Nanobody design against a cyanobacterial DUF4258 protein

The starting design is a nanobody that sits across several strands and the neighbouring loops of its target, a DUF4258 domain-containing protein from Cyanophyceae. All structures and changes in binding described here are computed predictions, not measurements.

Target sequence, possibly a single domain: MRRLGLAKLGFMGILFGINWLSMGQAWGQSIPRIKTGVMYPQVRQELLSRGWILLPNASLLESPRLKPLERYLLNQQGYSELYGCELSGVDLCAFRFQSRKGDVLEISTVHLSVTPDGTILSWTRRRPAK

Starting nanobody: QVQLVESGGGLVQPGGSLRLSCAASGITSDINVMGWYRQAPGKQRELVARSLSDDVTDYADSVKGRFTISRDNDKSTVYLQMNSLKPEDTAVYYCNINSIRRGGISSTASWGQGTQVTVSS

Modelled complex:
């Protein structure tokens, strides 16, 4: 029992296990390391798995005149988090997510013909307006 | 302001090769889609190739397997290797860069003056 420095290490190992659970909970609302060039569907799935909520744009969803790329992303791919696209020169889109605390994450993407679902360019995170 | 200078055009026989270069200056964005377009007389300008990165690259169907776009970020230069050239590849070739601002969906397009490629026997 007194050489249970192993038991203390075992208890410390349990504490490390608890710390892993706490880190797992923190990852539920964290942002993955998003790099330019990663595919949007991959990042989308990671964000959903971390507990980010899709943030639809009601004005876009109700629009009678969706741009072709917006129609593809909303209706075929089901990306209801699409905020909108700008189709001049290169096709650029924004997607929005919300954290449990209400933070808004906006993902910017470029859409080439070989990557119609989008390639990540950048992201911003902002606290909700008061 | 971004400035683009193309070079490497010329006259070549069918089946030949050319390498186009586009030297860029004044780029301030770290996110750029770099590419080549072409315009034959009486036709609309069309995409040839464009690249966000080595892994994310578009080609026109008519040039796939024959043309290769590449980038040298240290020299701010984009290249187009054109192999197995055909008479229908005859056009003015334009370098294009779309510089993308982080945190939005806006971009600024910059164009070169063009370089002539003529494929004729």
């Amino acid at each position: 029992m007194r050489r249970l420095g192993l038991a203390k290490l075992g208890f410390m190992g349990i504490l490390f296990g608890i710390n892993w659970l706490s880190m797992g909970q923190a990852w539920g609302q964290s942002i993955p390391r998003i790099k330019t060039g990663v595919m949007y569907p991959q990042v989308r799935q990671e964000l959903l798995s971390r507990g980010w909520i899709l943030l639809p744009n009601a004005s876009l969803l109700e629009s009678p005149r969706l741009k072709p790329l917006e129609r593809y992303l909303l209706n075929q791919q089901g990306y209801s988090e699409l905020y909108g696209c700008e189709l001049s020169g290169v096709d650029l889109c924004a997607f929005r997510f919300q954290s449990r605390k209400g933070d808004v994450l906006e993902i910017s993407t470029v859409h080439l013909s070989v990557t119609p679902d989008g390639t990540i360019l950048s992201w911003t995170r902002r606290r909700p307006a008061k | 302001q971004v400035q683009l200078v193309e070079s490497g055009g010329g006259l070549v026989q069918p089946g030949g090769s050319l390498r186009l270069s586009c030297a860029a200056s004044g780029i301030t964005s770290d996110i750029n889609v770099m590419g080549w377009y072409r315009q034959a007389p009486g036709k609309q300008r069309e995409l040839v190739a464009r690249s966000l990165s080595d892994d994310v690259t578009d080609y026109a169907d008519s040039v796939k397997g024959r043309f290769t776009i590449s980038r040298d970020n240290d020299k701010s230069t984009v290249y187009l290797q054109m192999n197995s050239l055909k008479p229908e590849d005859t056009a003015v070739y334009y370098c294009n860069i779309n510089s993308i601002r982080r945190g939005g969906i806006s971009s600024t397009a910059s164009w070169g003056q063009g370089t002539q490629v003529t494929v004729s026997s």

Residues are numbered sequentially along each chain, without an antibody numbering scheme. The binder's CDR3 lies over the target's strands, where I105 rests on the stretches around C85 and C93, and the backbone of binder G103 and G104 hydrogen-bonds to target S122 and S108. CDR1 touches target V90 and L121, while CDR2 reaches L121 and the loop from L112 to V114. Each step makes one swap in the working design, the best binder so far, and is compared with it.

Step 1. The swap is D58S, in CDR2. The aspartate lies against target L112 and S113, hydrogen-bonding to S113 and to the backbone of S113 and V114. The variant is inferior by the score, so D58 stays. Serine only grazes L112 and S113 and makes none of those bonds, probably because it lacks the carboxylate's reach and paired acceptors. A new bond from binder R50 to the target's G89 backbone does not compensate.

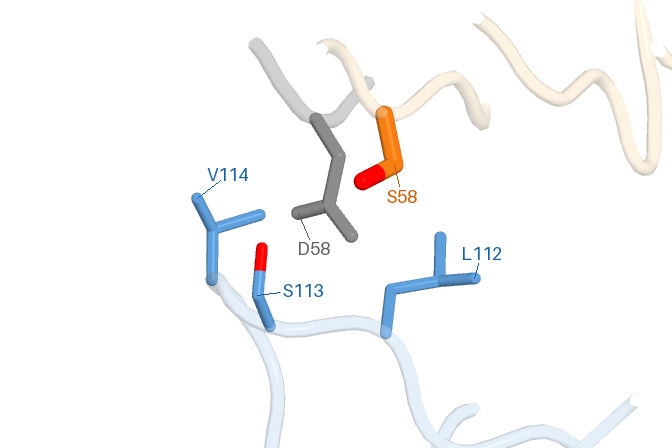
D58S beside target L112, S113 and V114, with the old side chain in gray, the new one in orange and target residues in blue. Each close-up shows one of several predicted models, with close polar atoms joined by dashes; the text counts only contacts that most of the models share.

Step 2. D58V puts a branched hydrocarbon in place of the same hydrogen-bonding aspartate. By the score, this is inferior to the working design. Valine touches target L112 but has no polar group to offer the loop, and other contacts rearrange, with binder V33 moving from target V90 to L121. Both replacements suggest that the aspartate's hydrogen bonds help hold the binder in position.

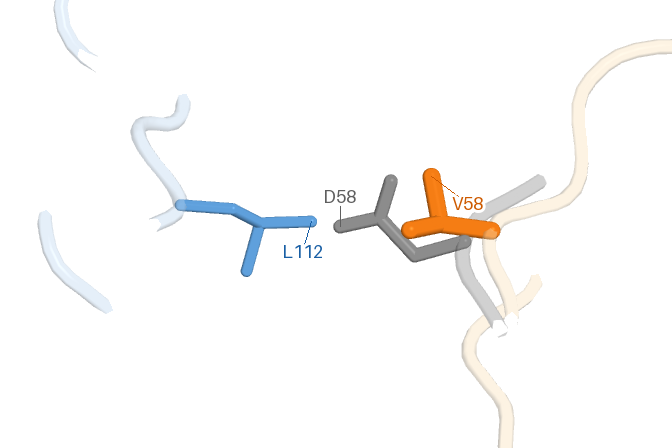
D58V near target L112, with the old binder laid onto the new pose.

Step 3. R50G removes a CDR2 side chain that leans on target L112. The score rates the result inferior, and arginine is kept. Glycine makes no lasting contact with the target. The arginine's long aliphatic stem probably supplies useful cover for the leucine, though glycine may also loosen the binder's backbone.

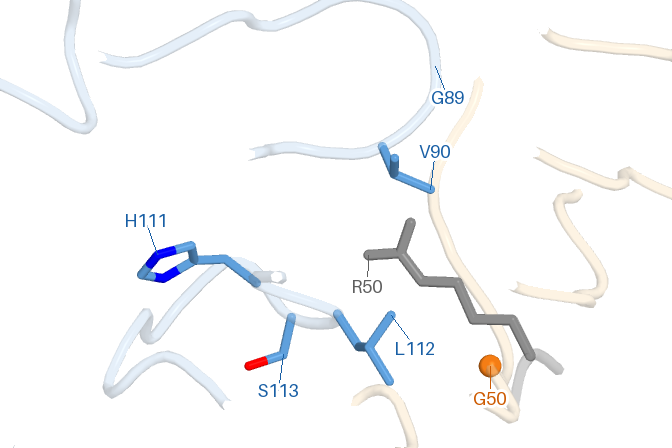
R50G with target G89, V90 and H111 to S113.

Step 4. I31Y enlarges a CDR1 residue that rests on target L121. This variant is superior by the score and becomes the working design. Tyrosine keeps L121 and extends to S122, so its flat ring likely covers more of that strand. Elsewhere, binder R102 gives up its packing against target S122, and binder S107 gains a hydrogen bond to the target's S88 backbone, which may contribute too.

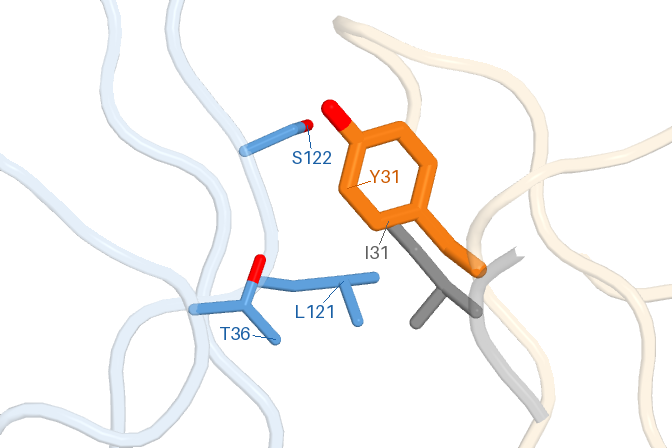
I31Y with target T36, L121 and S122.

Step 5. V33I adds one carbon to a CDR1 side chain in contact with target V90. The two designs are about level by the score, and valine remains. Isoleucine holds on to V90 and also reaches target V110. There appears to be room for the extra carbon, but the added contact brings no clear predicted benefit.

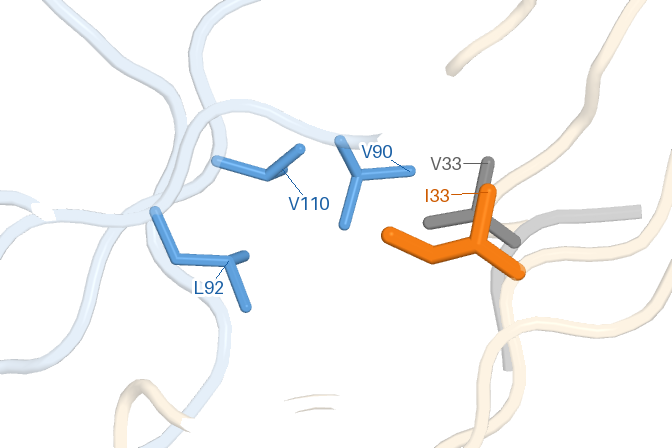
V33I with target V90, L92 and V110.

Step 6. I105T changes the CDR3 residue that sits against target C85, E86, L92, C93 and A94. Threonine proves inferior by the score and is dropped. It only brushes E86, L92 and A94. Being shorter and more polar than isoleucine, it probably leaves this largely nonpolar patch poorly covered.

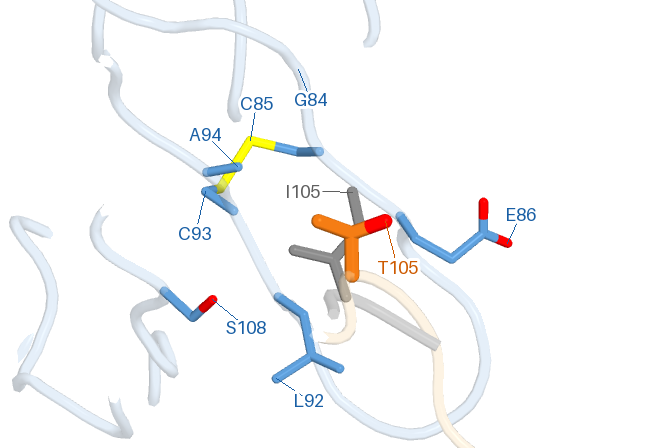
I105T with target G84 to E86, L92 to A94 and S108.

Step 7. S107V replaces the CDR3 serine that hydrogen-bonds to the backbone of target S88. The working design is superior to this variant by the score, so serine stays. Valine gains contact with target L92 but has no hydroxyl with which to keep the bond. The polar link to the loop seems to be worth more than the added nonpolar contact.

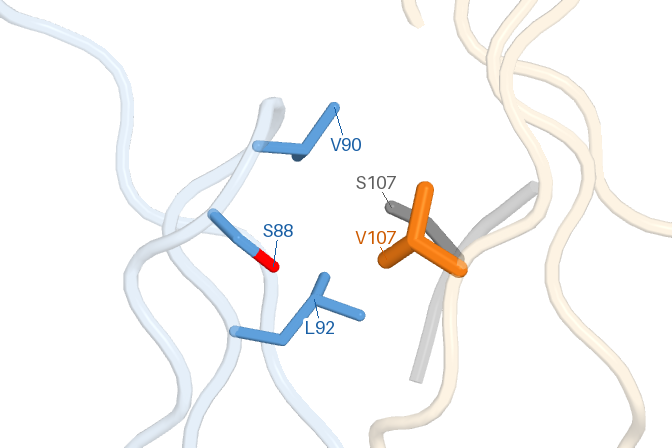
S107V with target S88, V90 and L92.

Step 8. I105Y places an aromatic ring where isoleucine meets target C85, E86 and L92 to A94. The outcome is inferior by the score, leaving I105 in place. Tyrosine retains all five neighbours and adds target Y83 and G84, so the extent of contact does not explain the result. A rigid, flat ring may suit the contours here less well than a branched chain.

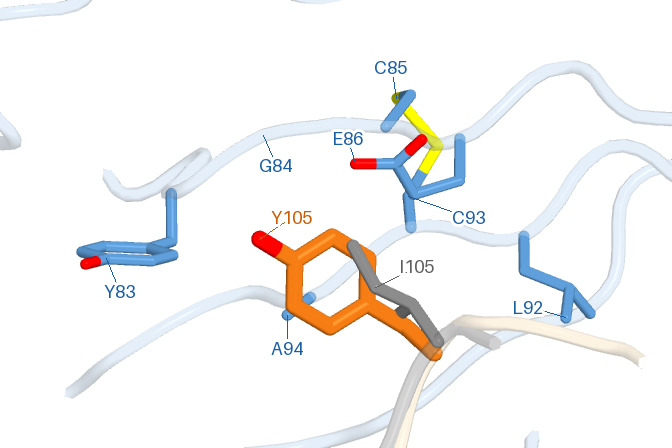
I105Y with target Y83 to E86 and L92 to A94.

Step 9. I105F brings a ring without the hydroxyl to the same isoleucine's site on the two target strands. It too is inferior by the score and is set aside. Phenylalanine picks up target G84 but loses L92, while binder N98 gains contact with target G89. Since both rings fall short, shape is a likelier cause than tyrosine's hydroxyl.

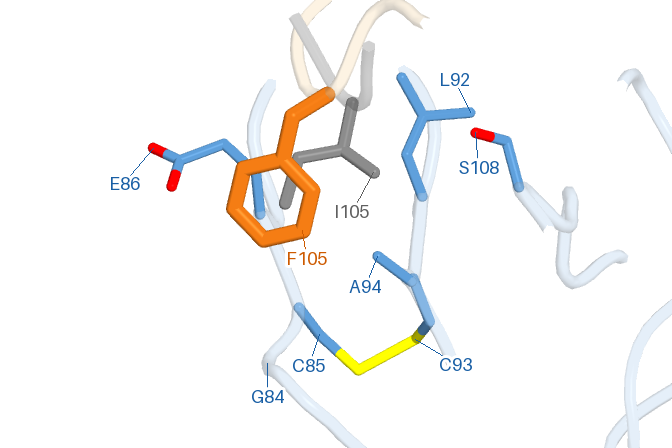
I105F with target G84 to E86, L92 to A94 and S108.

Step 10. I105V trims one carbon from the isoleucine lying on the target's C85 and C93 strands. By the score the shorter residue is inferior, and it is not carried forward. Valine makes only glancing contact with target E86, L92, A94, E106 and S108. It is nonpolar and branched like isoleucine, so the likely problem is reach, which would account for much of the threonine result as well.

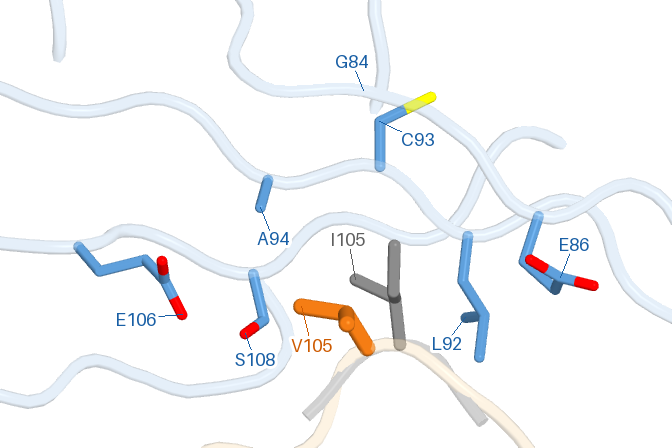
I105V with target G84, E86, L92 to A94, E106 and S108.

Step 11. S53T adds a methyl group to a CDR2 serine that has no consistent contact with the target. The score ranks the variant superior, and the working design now carries I31Y+S53T. Threonine settles against target T36. The methyl probably closes a small gap at the edge of the interface while preserving the hydroxyl.

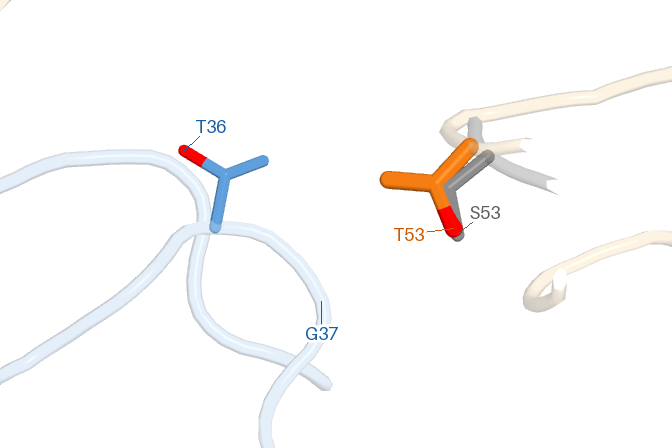
S53T with target T36 and G37.

Step 12. I105E introduces a negative charge where isoleucine covers target C85, E86 and L92 to A94. This variant is far inferior by the score and is discarded. Glutamate scarcely touches E86 and L92. Binder T53 and V56 also lose their contacts with target T36 and G37, and binder R102 loses a hydrogen bond to the target's W123 backbone. A carboxylate is costly to bury on a nonpolar surface, and repulsion from target E86 may add to the penalty.

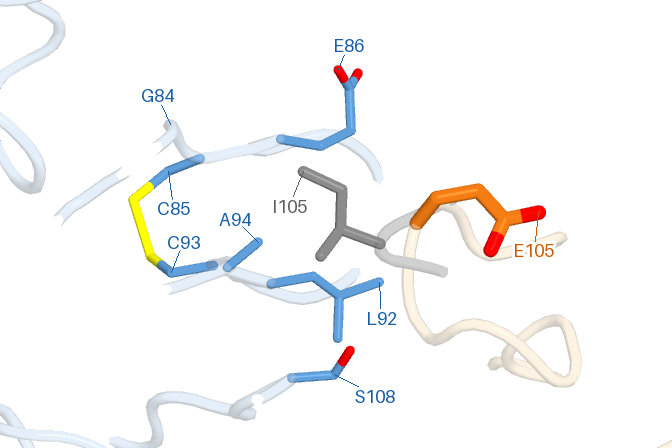
I105E with target G84 to E86, L92 to A94 and S108.

Step 13. I100L moves the branch point of a CDR3 side chain that contacts target L92 and L121. Leucine comes out inferior by the score, so isoleucine is retained. The same two target leucines remain in contact, which leaves the difference unexplained. Finer packing or the backbone preference of isoleucine could be responsible.

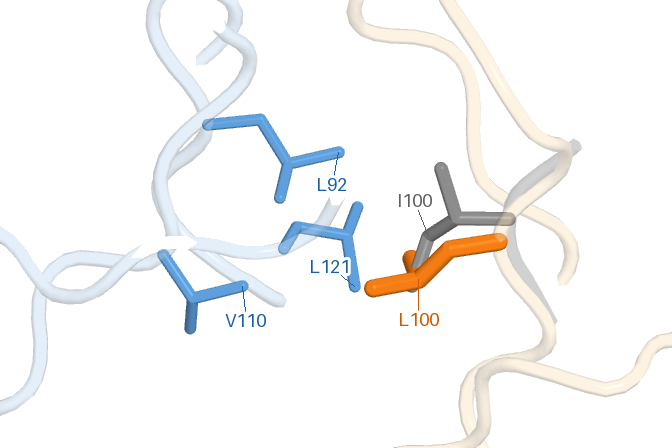
I100L with target L92, V110 and L121.

Step 14. Y31K exchanges the CDR1 ring lying on target L121 and S122 for a flexible, positively charged chain. By the score, lysine is far inferior, and tyrosine stays. Lysine touches L121 and hydrogen-bonds to target T36, but leaves S122. Three CDR3 hydrogen bonds also disappear, from binder R102, G103 and S107 to target W123, S122 and S88, respectively. Tyrosine may therefore help seat CDR3 as well as making its own contacts.

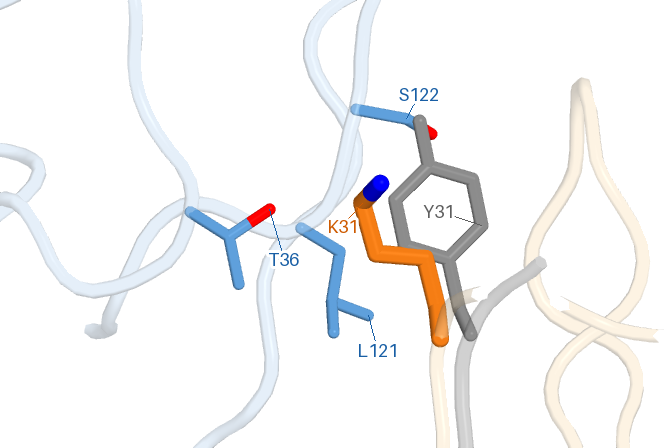
Y31K with target T36, L121 and S122.

Step 15. Y31W sets a larger ring system in tyrosine's place against target L121 and S122. The score puts this variant far below the working design, which is unchanged. Tryptophan keeps both contacts and hydrogen-bonds to target T36. Despite a few gains elsewhere, binder T53 and V56 come away from target T36 and G37, and binder G103 loses its bond to target S122. The extra bulk probably displaces the neighbouring loops, so being aromatic does not seem enough.

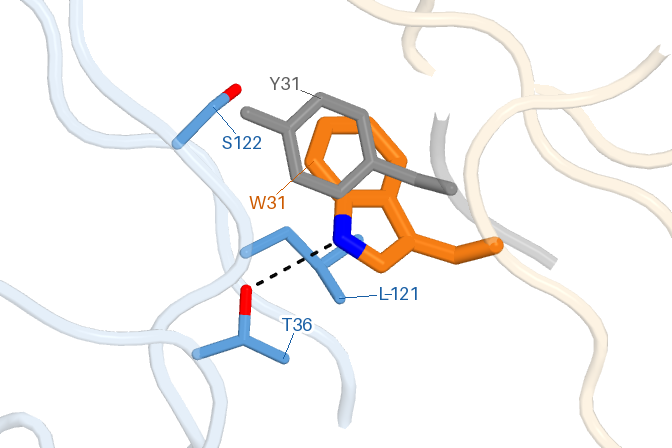
Y31W with target T36, L121 and S122.

Step 16. L52S shortens a CDR2 leucine that, in the working design, contacts target T36 and V110. The result is far inferior by the score, and leucine is kept. Serine finds no stable partner on the target. Nearby binder residues shift, with Y31 moving from target S122 toward V110, T53 leaving T36, and V56 trading G37 for L112. Leucine likely fills a space around which these residues arrange themselves.

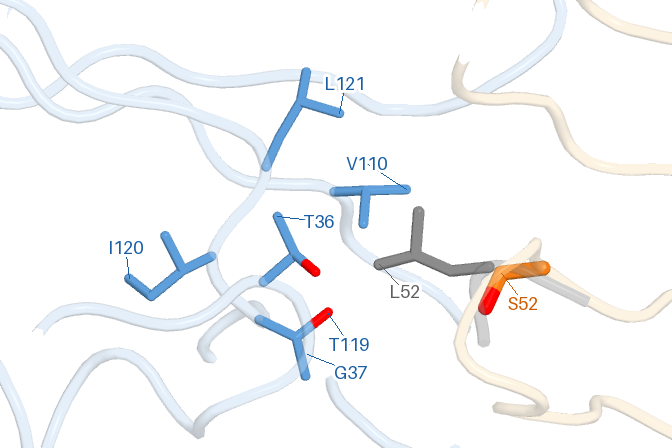
L52S with target T36, G37, V110 and T119 to L121.

Step 17. G103S adds a side chain to a CDR3 glycine whose backbone hydrogen-bonds to target S122. The score rates it far inferior, so glycine remains. Serine just skims target E106, S108, T124 and R126. The bond to S122 passes to the backbone of binder R102, and binder S107 loses its link to target S88. The loop may need a tight approach or a backbone turn that glycine adopts most easily.

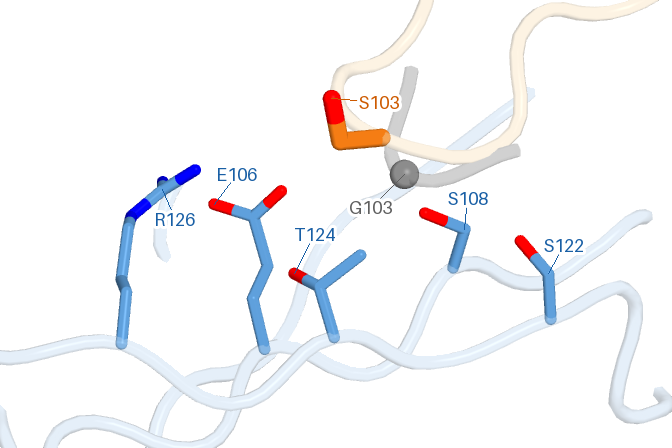
G103S with target E106, S108, S122, T124 and R126.

Step 18. T57M lengthens a CDR2 residue that only lightly touches target L112 and V114. The score is essentially unchanged, and threonine stays. Methionine makes the same faint contacts, suggesting that this position lies too far toward the margin for a longer chain to help.

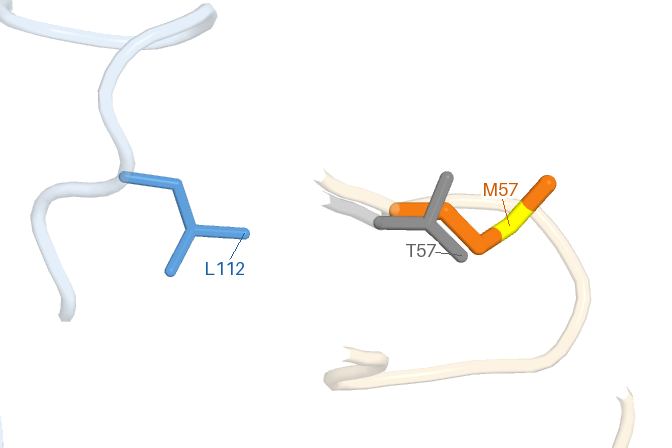
T57M near target L112.

The best design overall is I31Y+S53T. It is far superior to the starting nanobody by the score, and its interface is predicted with confidence.

Final nanobody: QVQLVESGGGLVQPGGSLRLSCAASGITSDYNVMGWYRQAPGKQRELVARSLTDDVTDYADSVKGRFTISRDNDKSTVYLQMNSLKPEDTAVYYCNINSIRRGGISSTASWGQGTQVTVSS

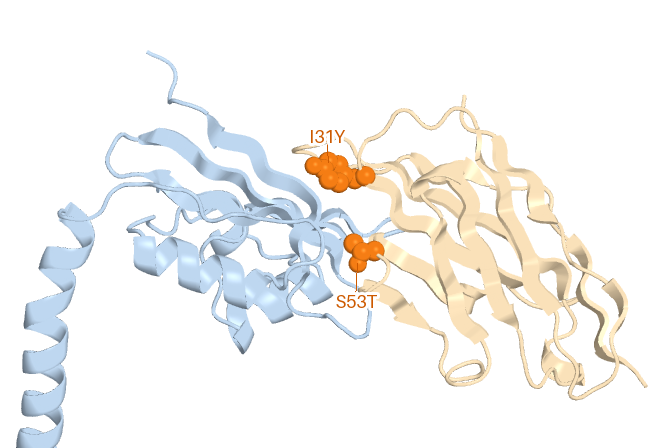
The final complex, with the target in pale blue, the binder in pale orange and the side chains that differ from the start as orange spheres.

Against this target, the predictions favor closely fitting nonpolar side chains, held in place by a few hydrogen bonds. In CDR3, isoleucine is preferred at binder position 105, over target C85, E86 and L92 to A94, and at position 100, against target L92 and L121. Position 103 favors glycine, with its backbone bonded to target S122, and position 107 favors a serine that can bond to the target's S88 backbone.

In CDR1, the predictions favor tyrosine at position 31, across target L121 and S122, while valine and isoleucine serve about equally at 33. CDR2 does best with leucine at 52 against target T36 and V110, threonine at 53 against T36, arginine at 50 against L112, and aspartate at 58 bonding to the loop at S113. Position 57 tolerates either threonine or methionine.

The swaps most worth avoiding, by these predictions, are a negative charge at binder position 105, lysine or tryptophan at 31, a small polar residue at 52 and a side chain at 103. Shorter or aromatic residues at 105 also lower predicted binding, as does giving up the hydrogen bonds at 58 or 107. Extra contact alone is a poor guide, since it can come with a poorer fit or with losses in neighbouring loops.